User: Here is the target, a DUF5085 family protein from Cohnella, or possibly one domain of it: MKEVNGIAQLGEIIDYKNKITELILSDADLCKALYYSENNFLDQPEISDSALLLYSKVFPYLFVPKVETVPSTFLTVSAGGYSKVHDVYHSGLIIIRIFTHRDLHRTSYEYTRTDYVMRKMDGFLSNAKGFGIGRLQFNEMNPLTVNEDYQGVYLQYKCVDFN
And here is the starting nanobody: QVQLVESGGGLVQPGGSLRLSCAASGFTLRKTIMSWVRQAPGEGFEWVSSIFRTGLTFDGDSAKGRFTTSRDDAKNTLYLQMSNLQPEDTGVYYCATTRIRNDLPRYGSWGQGTQVTVSS

Predicted complex (target, then binder):
């Protein structure tokens, strides 16, 4: 897995995405934040089937909601950032986008819904080695505006186990 | 009532292979995150691997490239196929139910364990 190879490194990024997606869907509190529209989402019951969130709230690609989409918080997991460095490869990035409908940012807690999800994602990705995914280094976080109804942040992590 | 019974341990030479089994009763394995955890003599517990409900596996450093976790839904049984065993792999191997809490795996029910000894 740690052989330096362009094809193998691409395969490793795909594996990272799949594992990160699985971790998201396995965290009960994170799933509540994505599933419930209530301001007190953590006080709601654990959902019994988090698989329902895949391709509805959690997307392993660059999803953009339509105007008629029910107000939600969305989480996307994507990959990018391959580039040449002195004719040698290449760092891959895992890119997390978290964006929330304008009406759902406020919560019953001392943080916005987007901030909650962001902190949970950073917790996972900063501990990725402990989950057997390899090592991810935080690269950057910036605000994100998807459209007039959805705002949030994106996070980028470098995949450091490619070599 | 939840029960987990590990088996398949034993004495093996370095470089050898073993297949551990974990028979579950009282719950459906496929609906639960399951982990293999080991403890060497005088050491703490070390996470070996996990299998999630979808069948996707997560492997600790000690398992990568050598151990494969799988399950047989019809038999409600979890497996750990170990190859190229080394003396450092000696210990008691447990299967455990697992939940993700505070961004970390947390173990619920455990089996009694099965001893794996790797020596020449």
């Amino acid at each position: 897995m740690k052989e330096v190879n362009g094809i193998a490194q691409l395969g490793e990024i795909i594996d990272y995405k799949n594992k990160i997606t699985e971790l998201i869907l396995s965290d009960a509190d994170l799933c509540k934040a994505l599933y419930y529209s209530e301001n007190n989402f953590l006080d709601q019951p654990e959902i019994s089937d988090s698989a329902l969130l895949l391709y509805s709230k959690v997307f392993p690609y660059l999803f953009v909601p339509k105007v008629e989409t029910v107000p939600s918080t969305f989480l996307t997991v994507s990959a990018g950032g391959y580039s040449k460095v002195h004719d040698v490869y290449h760092s891959g990035l895992i890119i997390i986008r978290i964006f929330t409908h304008r009406d759902l940012h406020r919560t019953s807690y001392e943080y916005t819904r987007t901030d909650y999800v962001m902190r949970k994602m950073d917790g996972f990705l900063s501990n990725a080695k402990g989950f057997g995914i390899g090592r991810l280094q935080f690269n950057e976080m910036n605000p994100l505006t998807v459209n007039e109804d959805y705002q949030g942040v994106y996070l980028q992590y470098k995949c450091v186990d490619f070599n | 009532q939840v029960q987990l019974v590990e088996s398949g341990g034993g004495l093996v030479q370095p470089g050898g292979s073993l297949r551990l089994s974990c028979a579950a009763s009282g719950f459906t394995l496929r609906k639960t995150i399951m982990s293999w955890v080991r403890q060497a003599p005088g050491e703490g517990f070390e996470w070996v691997s996990s299998i999630f409900r979808t069948g996707l596996t997560f492997d600790g450093d000690s398992a990568k490239g050598r151990f494969t976790t799988s399950r047989d839904d019809a038999k409600n049984t979890l497996y750990l196929q170990m190859s190229n065993l080394q003396p450092e792999d000696t210990g008691v191997y447990y299967c455990a139910t697992t939940r993700i809490r505070n961004d970390l795996p947390r173990y619920g029910s455990w089996g009694q364990g099965t001893q794996v000894t790797v020596s020449s």
Where do they meet?

Model: The site is largely helical. The target offers hydrophobic Leu23, Phe124 and Phe131, with acidic Glu22, Asp27 and Glu46 and basic Lys19 and Lys120. The binder reaches it mainly through its CDR2 and CDR3 loops. Numbering is sequential along each chain. All structures and binding effects here are computed, not measured.

User: Should I expect the binder changes F52W/R99K to leave binding intact?

Model: No, predicted binding is far worse, with no reliable placement on the target. The binder's Phe52, in CDR2, originally rests against target Glu22, Leu23 and Ser26, while its Arg99, in CDR3, forms a salt bridge with target Glu46. Tryptophan may be too bulky, or lysine too short.

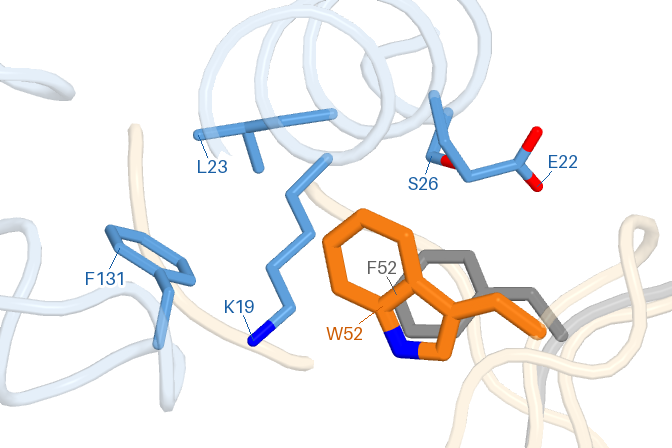
F52W near target Glu22, Leu23, Ser26 and Phe131, with the old side chain gray, the new one orange and target residues blue. In every panel, a dashed line is a polar contact in that particular model; a bond that most other predictions lack is treated as absent in the text.

User: Does T54S/I100V reduce affinity?

Model: No, it raises predicted affinity, giving the best design so far. In CDR2, serine keeps threonine's hydrogen bond to target Glu22. In CDR3, valine still touches target Ser26 but trades Phe124 for Phe131. Binder Asn102 gains a hydrogen bond to target Lys120, while binder Asp103 loses its salt bridge there but escapes target Asp27's like charge. Easing that repulsion may help.

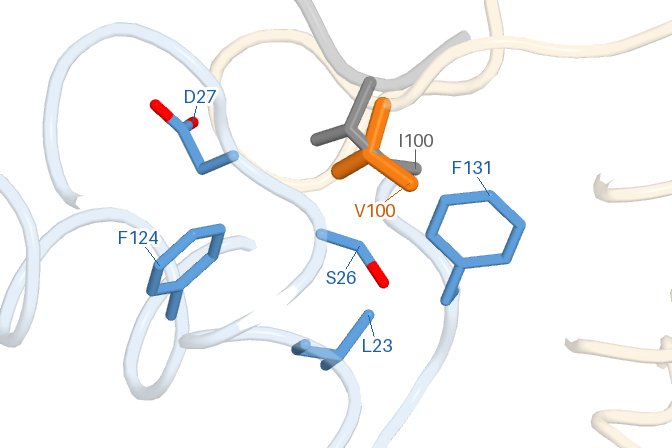
I100V beside target Ser26, Phe124 and Phe131.

User: True or false: adding R99K/V100L makes that design a weaker binder.

Model: True, it is predicted to weaken. Leucine adds contact with target Asp27, but lysine drops the bridge to target Glu46, and binder Asn102 loses its hydrogen bond. Those polar losses plausibly outweigh the extra packing.

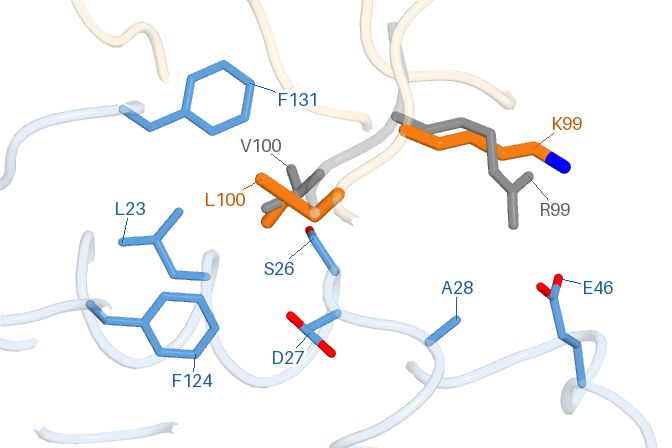
R99K/V100L with target Ser26, Asp27, Glu46 and Phe131.

User: Should I expect F52H/N102D to alter binding?

Model: Yes, it is predicted to be far worse, with no dependable binding position. Polar histidine may poorly replace the ring covering target Leu23 and Phe131. Aspartate also replaces the asparagine bonded to target Lys120, so the blame is unresolved.

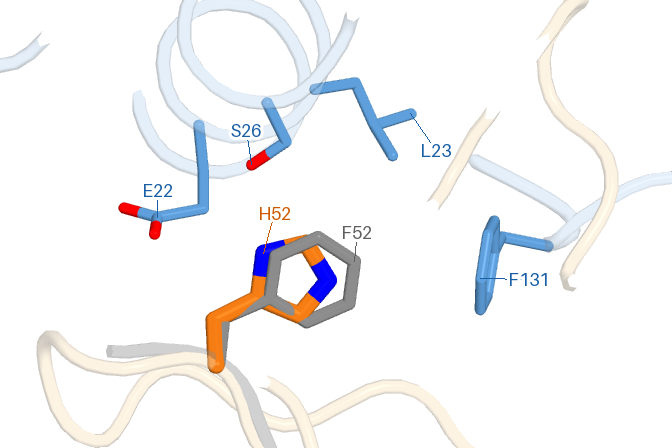
F52H, overlaid on the earlier pose, near target Leu23 and Phe131.

User: Does F58Y/P105F reduce affinity?

Model: Yes, sharply in the prediction, and the docking becomes uncertain. Binder Phe58, in CDR2, lies against target Lys19, Leu23 and Phe131, and binder Pro105, in CDR3, also meets Phe131. An added hydroxyl or a bulky ring could disturb this hydrophobic cluster.

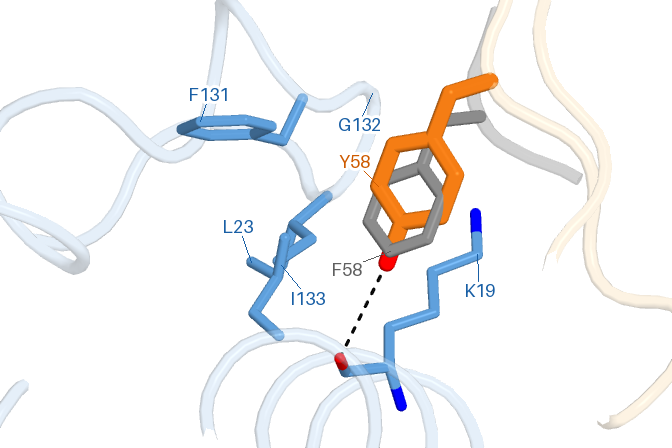
F58Y near target Lys19, Leu23 and Phe131.

User: True or false: S54P/F58Y weakens the binder.

Model: True, predicted binding is far weaker, without a credible arrangement. Besides the tyrosine, this round introduces a proline, which cannot donate serine's hydrogen bond to target Glu22 and may distort CDR2.

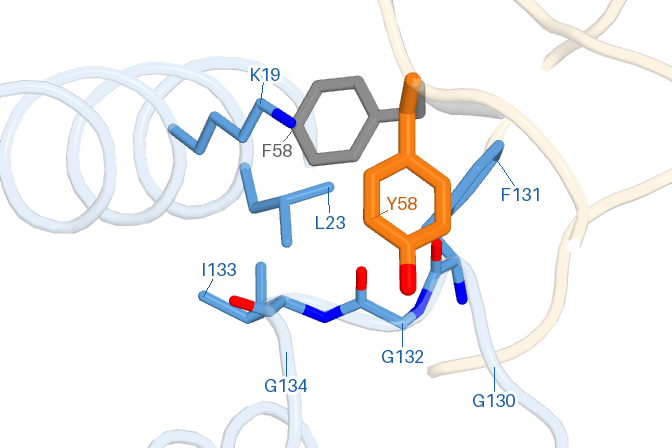
F58Y, overlaid on the earlier pose, near target Leu23, Phe131 and Ile133.

User: Should I expect S54A/F58Y to leave binding intact?

Model: No, the prediction is far worse, again without a settled placement. Alanine is gentler on the backbone than proline, but it also lacks the hydroxyl for target Glu22. The recurring tyrosine looks suspect too.

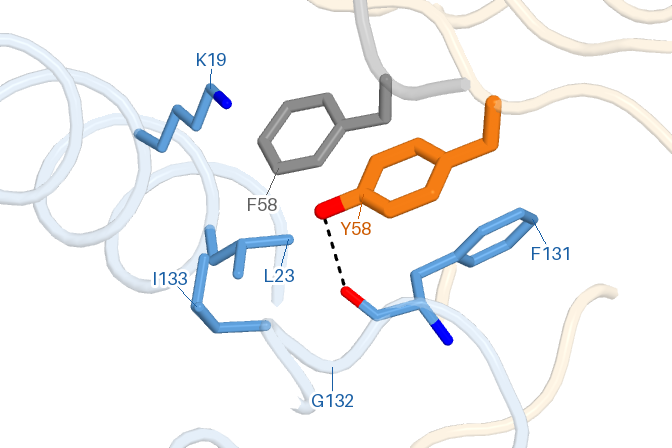
F58Y with target Lys19, Leu23, Phe131 and Gly132.

User: Does S54A/R101K reduce affinity?

Model: Yes, predicted affinity falls. Alanine loses the hydrogen bond and only grazes target Glu22, which also slips from binder Leu56. In CDR3, the binder's Lys101 skims target Asp27, as arginine does, plus Asp29. A binding position survives here, suggesting that tyrosine contributes to the previous round's collapse.

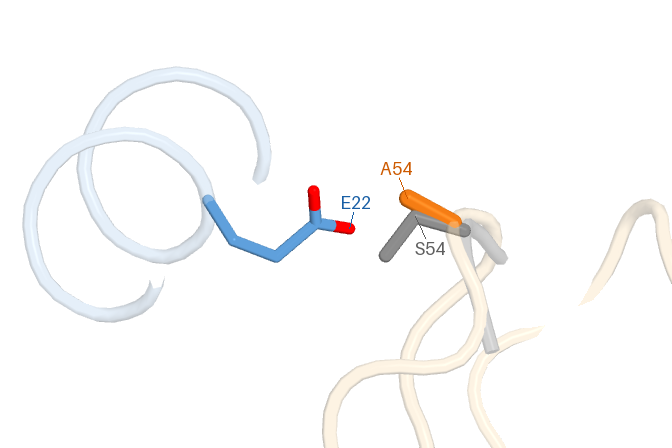
S54A beside target Glu22.

User: True or false: F58W/V100R weakens the binder.

Model: True, and greatly so in the prediction, which finds no trustworthy fit. Both replaced residues touch target Phe131. Tryptophan may crowd that patch, while arginine brings a charge where valine offers a compact hydrophobic surface.

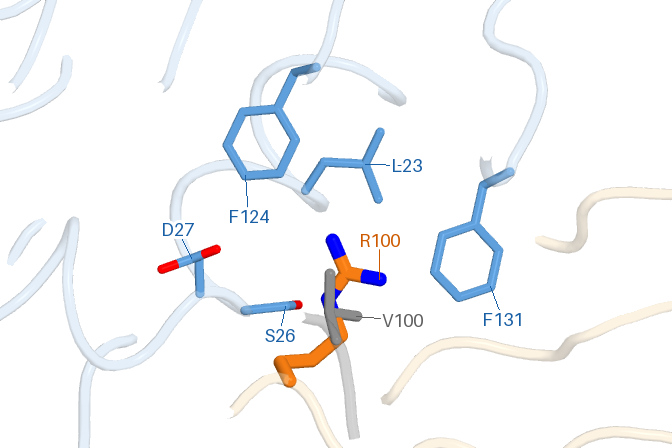
V100R, overlaid on the earlier pose, near target Ser26, Phe124 and Phe131.

User: Should I expect S54Q/R101K to alter binding?

Model: Yes, for the worse, by prediction. Glutamine leans on target Glu22 without serine's hydrogen bond, perhaps being too long to align. Binder Lys101 again only brushes target Asp27 and Asp29, and could share the blame.

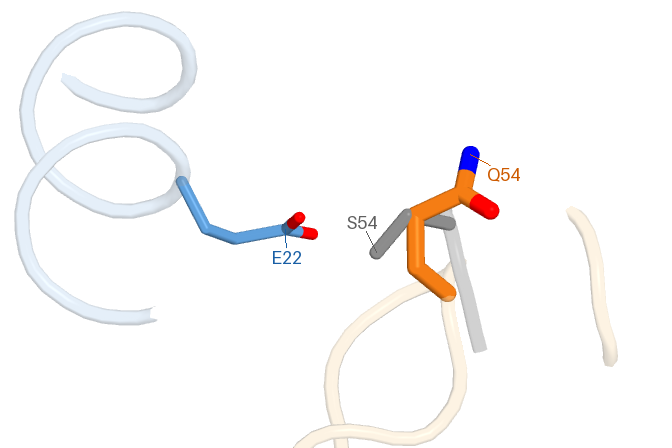
S54Q beside target Glu22.

User: Does S54P/N102I reduce affinity?

Model: Yes, predicted affinity drops steeply, and the binder's position is unresolved. Neither proline nor isoleucine can make the side-chain hydrogen bonds to target Glu22 and Lys120, which may explain it.

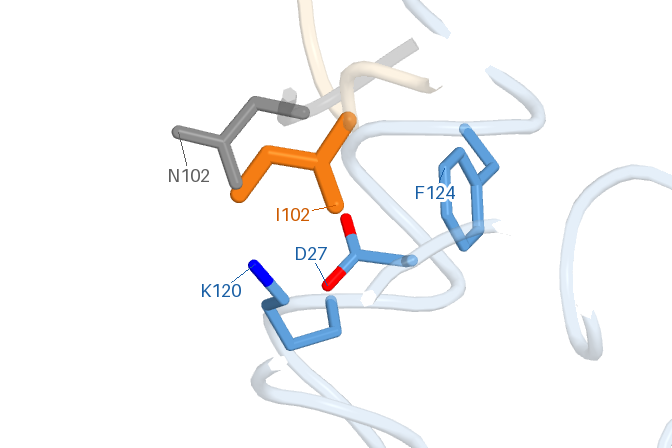
N102I, overlaid on the earlier pose, near target Asp27, Lys120 and Phe124.

User: True or false: F58Y/D103Y weakens the binder.

Model: True, it is predicted to be far weaker, with no convincing complex. Binder Asp103 touches target Phe124 and makes a backbone hydrogen bond with target Phe131. A large ring might disrupt that, but F58Y accompanies a collapse whatever its partner, so D103Y is hard to judge.

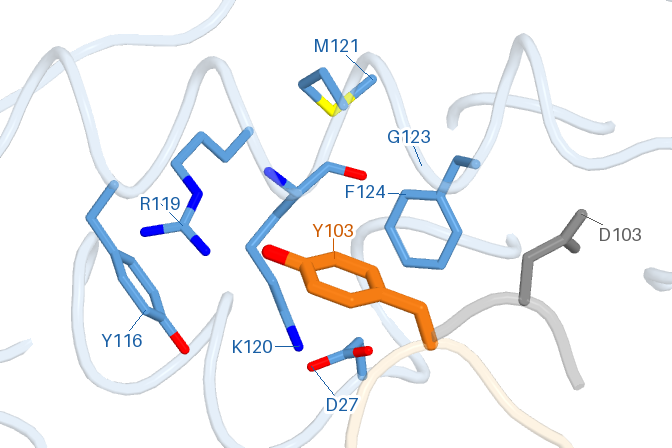
D103Y, overlaid on the earlier pose, near target Asp27, Lys120 and Phe124.

User: Should I expect N102D/D103Q to leave binding intact?

Model: No, predicted binding improves, and this becomes the best design so far. Binder Asp102 gives up the bond to target Lys120 and just brushes Asn127. Binder Gln103 loses the backbone bond but hydrogen-bonds to target Asp27 and nestles against Gly123 and Phe124, while binder Leu104 reaches target Lys129. A neutral donor plausibly suits Asp27 better than another acid, though neither change is tested alone.

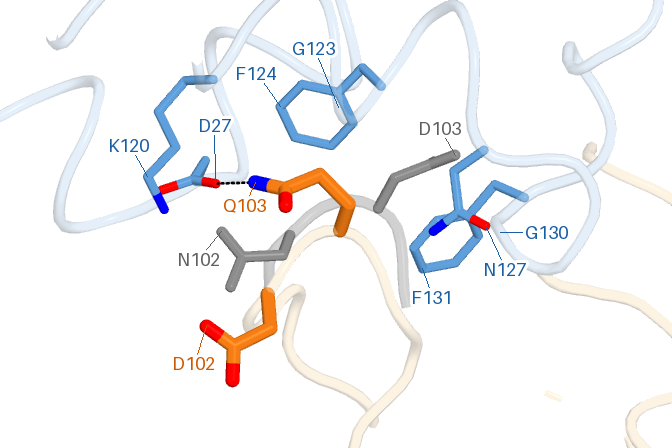
N102D/D103Q with target Asp27, Lys120, Gly123, Phe124 and Asn127.

User: Does R53G/L56G reduce affinity?

Model: Yes, by a large predicted margin. In CDR2, binder Arg53 only skims target Glu22, Leu25 and Ser50, but binder Leu56 covers target Asn18, Lys19 and Glu22. The glycines hold no lasting contact, and the touch on target Lys129 disappears. Lost packing and a floppier loop are likely causes.

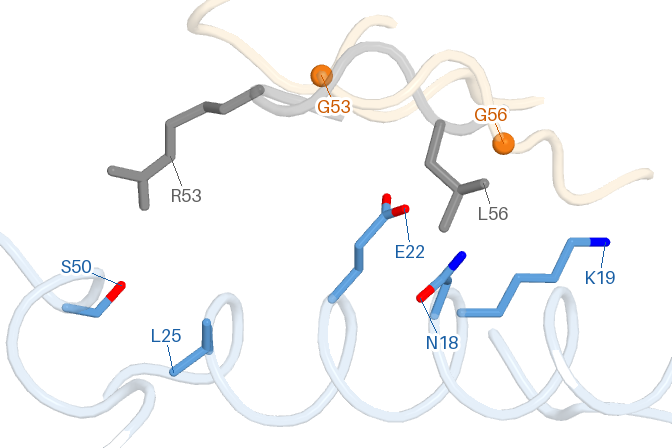
R53G/L56G with target Asn18, Lys19, Glu22, Leu25 and Ser50.

User: True or false: F52Y/F58E weakens the binder.

Model: True, predicted binding is far weaker and the placement unreliable. Tyrosine keeps a ring at binder position 52, whereas glutamate puts a charge where phenylalanine meets target Leu23, Phe131 and Ile133. That seems the likelier problem.

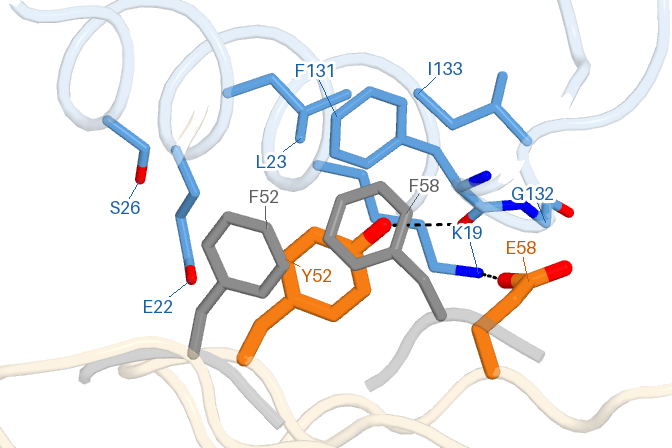
F52Y/F58E with target Glu22, Leu23, Phe131 and Ile133.

User: Should I expect L56F/T57W to alter binding?

Model: Yes, the predicted result is far worse. Phenylalanine keeps target Asn18 and Lys19 but loses Glu22. Tryptophan, replacing a threonine that grazes Lys19, finds no stable contact, and binder Leu104 leaves target Lys129. The rings may fit CDR2 poorly, though these modest losses don't fully explain the drop.

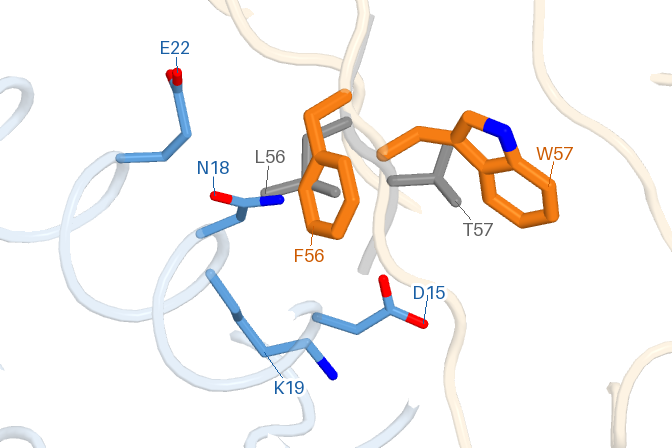
L56F/T57W with target Asn18, Lys19 and Glu22.

User: Does F52Y/V100L reduce affinity?

Model: No, predicted affinity rises, making this the best design so far. Tyrosine keeps target Glu22, Leu23 and Ser26 but releases Phe131. Leucine retains target Ser26, Phe124 and Phe131 and adds Leu23, apparently filling the patch better. The Lys129 contact goes, but binder Ser54 gains a backbone hydrogen bond to target Glu22. From the binder's framework, Trp47 now touches target Gly132 and Lys64 hydrogen-bonds to its backbone. Both changes appear earlier in losing pairs, so partners and background evidently matter.

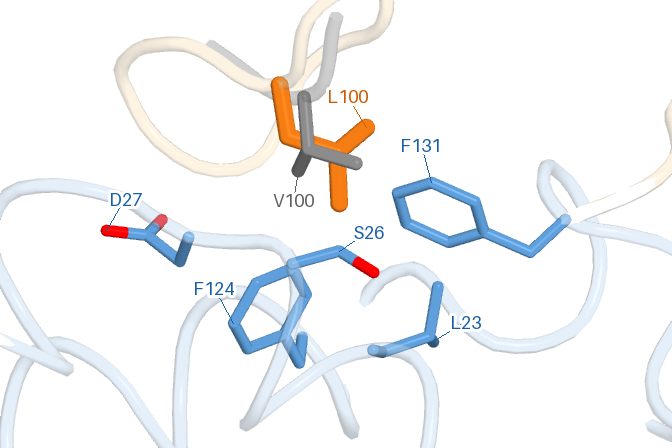
V100L with target Leu23, Ser26, Phe124 and Phe131.

User: True or false: Y52F/R99K weakens the binder.

Model: True, it is predicted to be far weaker. Phenylalanine regains target Phe131, but the Gly132 contacts and the backbone bond to Glu22 vanish, hinting that tyrosine supports them. Lysine again fails to bridge to target Glu46.

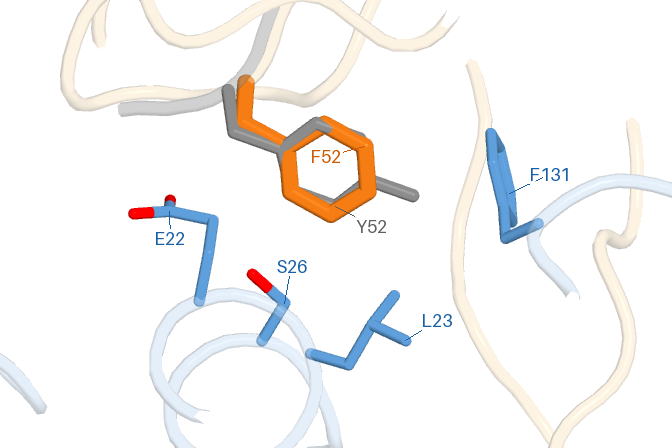
Y52F with target Glu22, Leu23, Ser26 and Phe131.

User: Which design is best overall?

Model: The one carrying F52Y/T54S/I100L/N102D/D103Q, with a confidently modelled interface and far better predicted binding than the start: QVQLVESGGGLVQPGGSLRLSCAASGFTLRKTIMSWVRQAPGEGFEWVSSIYRSGLTFDGDSAKGRFTTSRDDAKNTLYLQMSNLQPEDTGVYYCATTRLRDQLPRYGSWGQGTQVTVSS

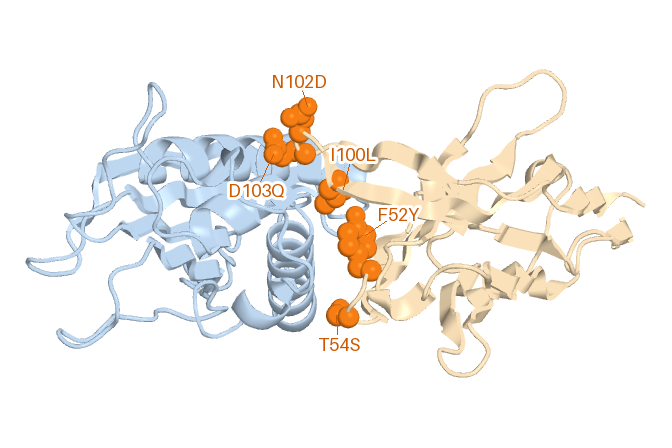
The final complex, with the target pale blue, the binder pale orange and side chains that differ from the start as orange spheres.

User: What does this target want from a binder?

Model: The predictions favor hydrophobic cover for target Leu23, Phe124 and Phe131. On the binder, that means phenylalanine at 58, leucine at 100 and tyrosine or phenylalanine at 52, supported by Trp47 and Pro105, with Leu56 against the helix bearing target Lys19.

Around that core, they favor partners for the target's acids: a small hydroxyl at binder position 54 for Glu22, glutamine at 103 for Asp27, and arginines at 99 and 101, both of which bridge to Glu46 in the final model.

They disfavor replacing binder Phe58, swapping those arginines for lysine, losing the hydroxyl at 54, putting charge into the hydrophobic patch, and either stripping or bulking up CDR2. Because every change comes in a pair, each single-position preference remains an inference.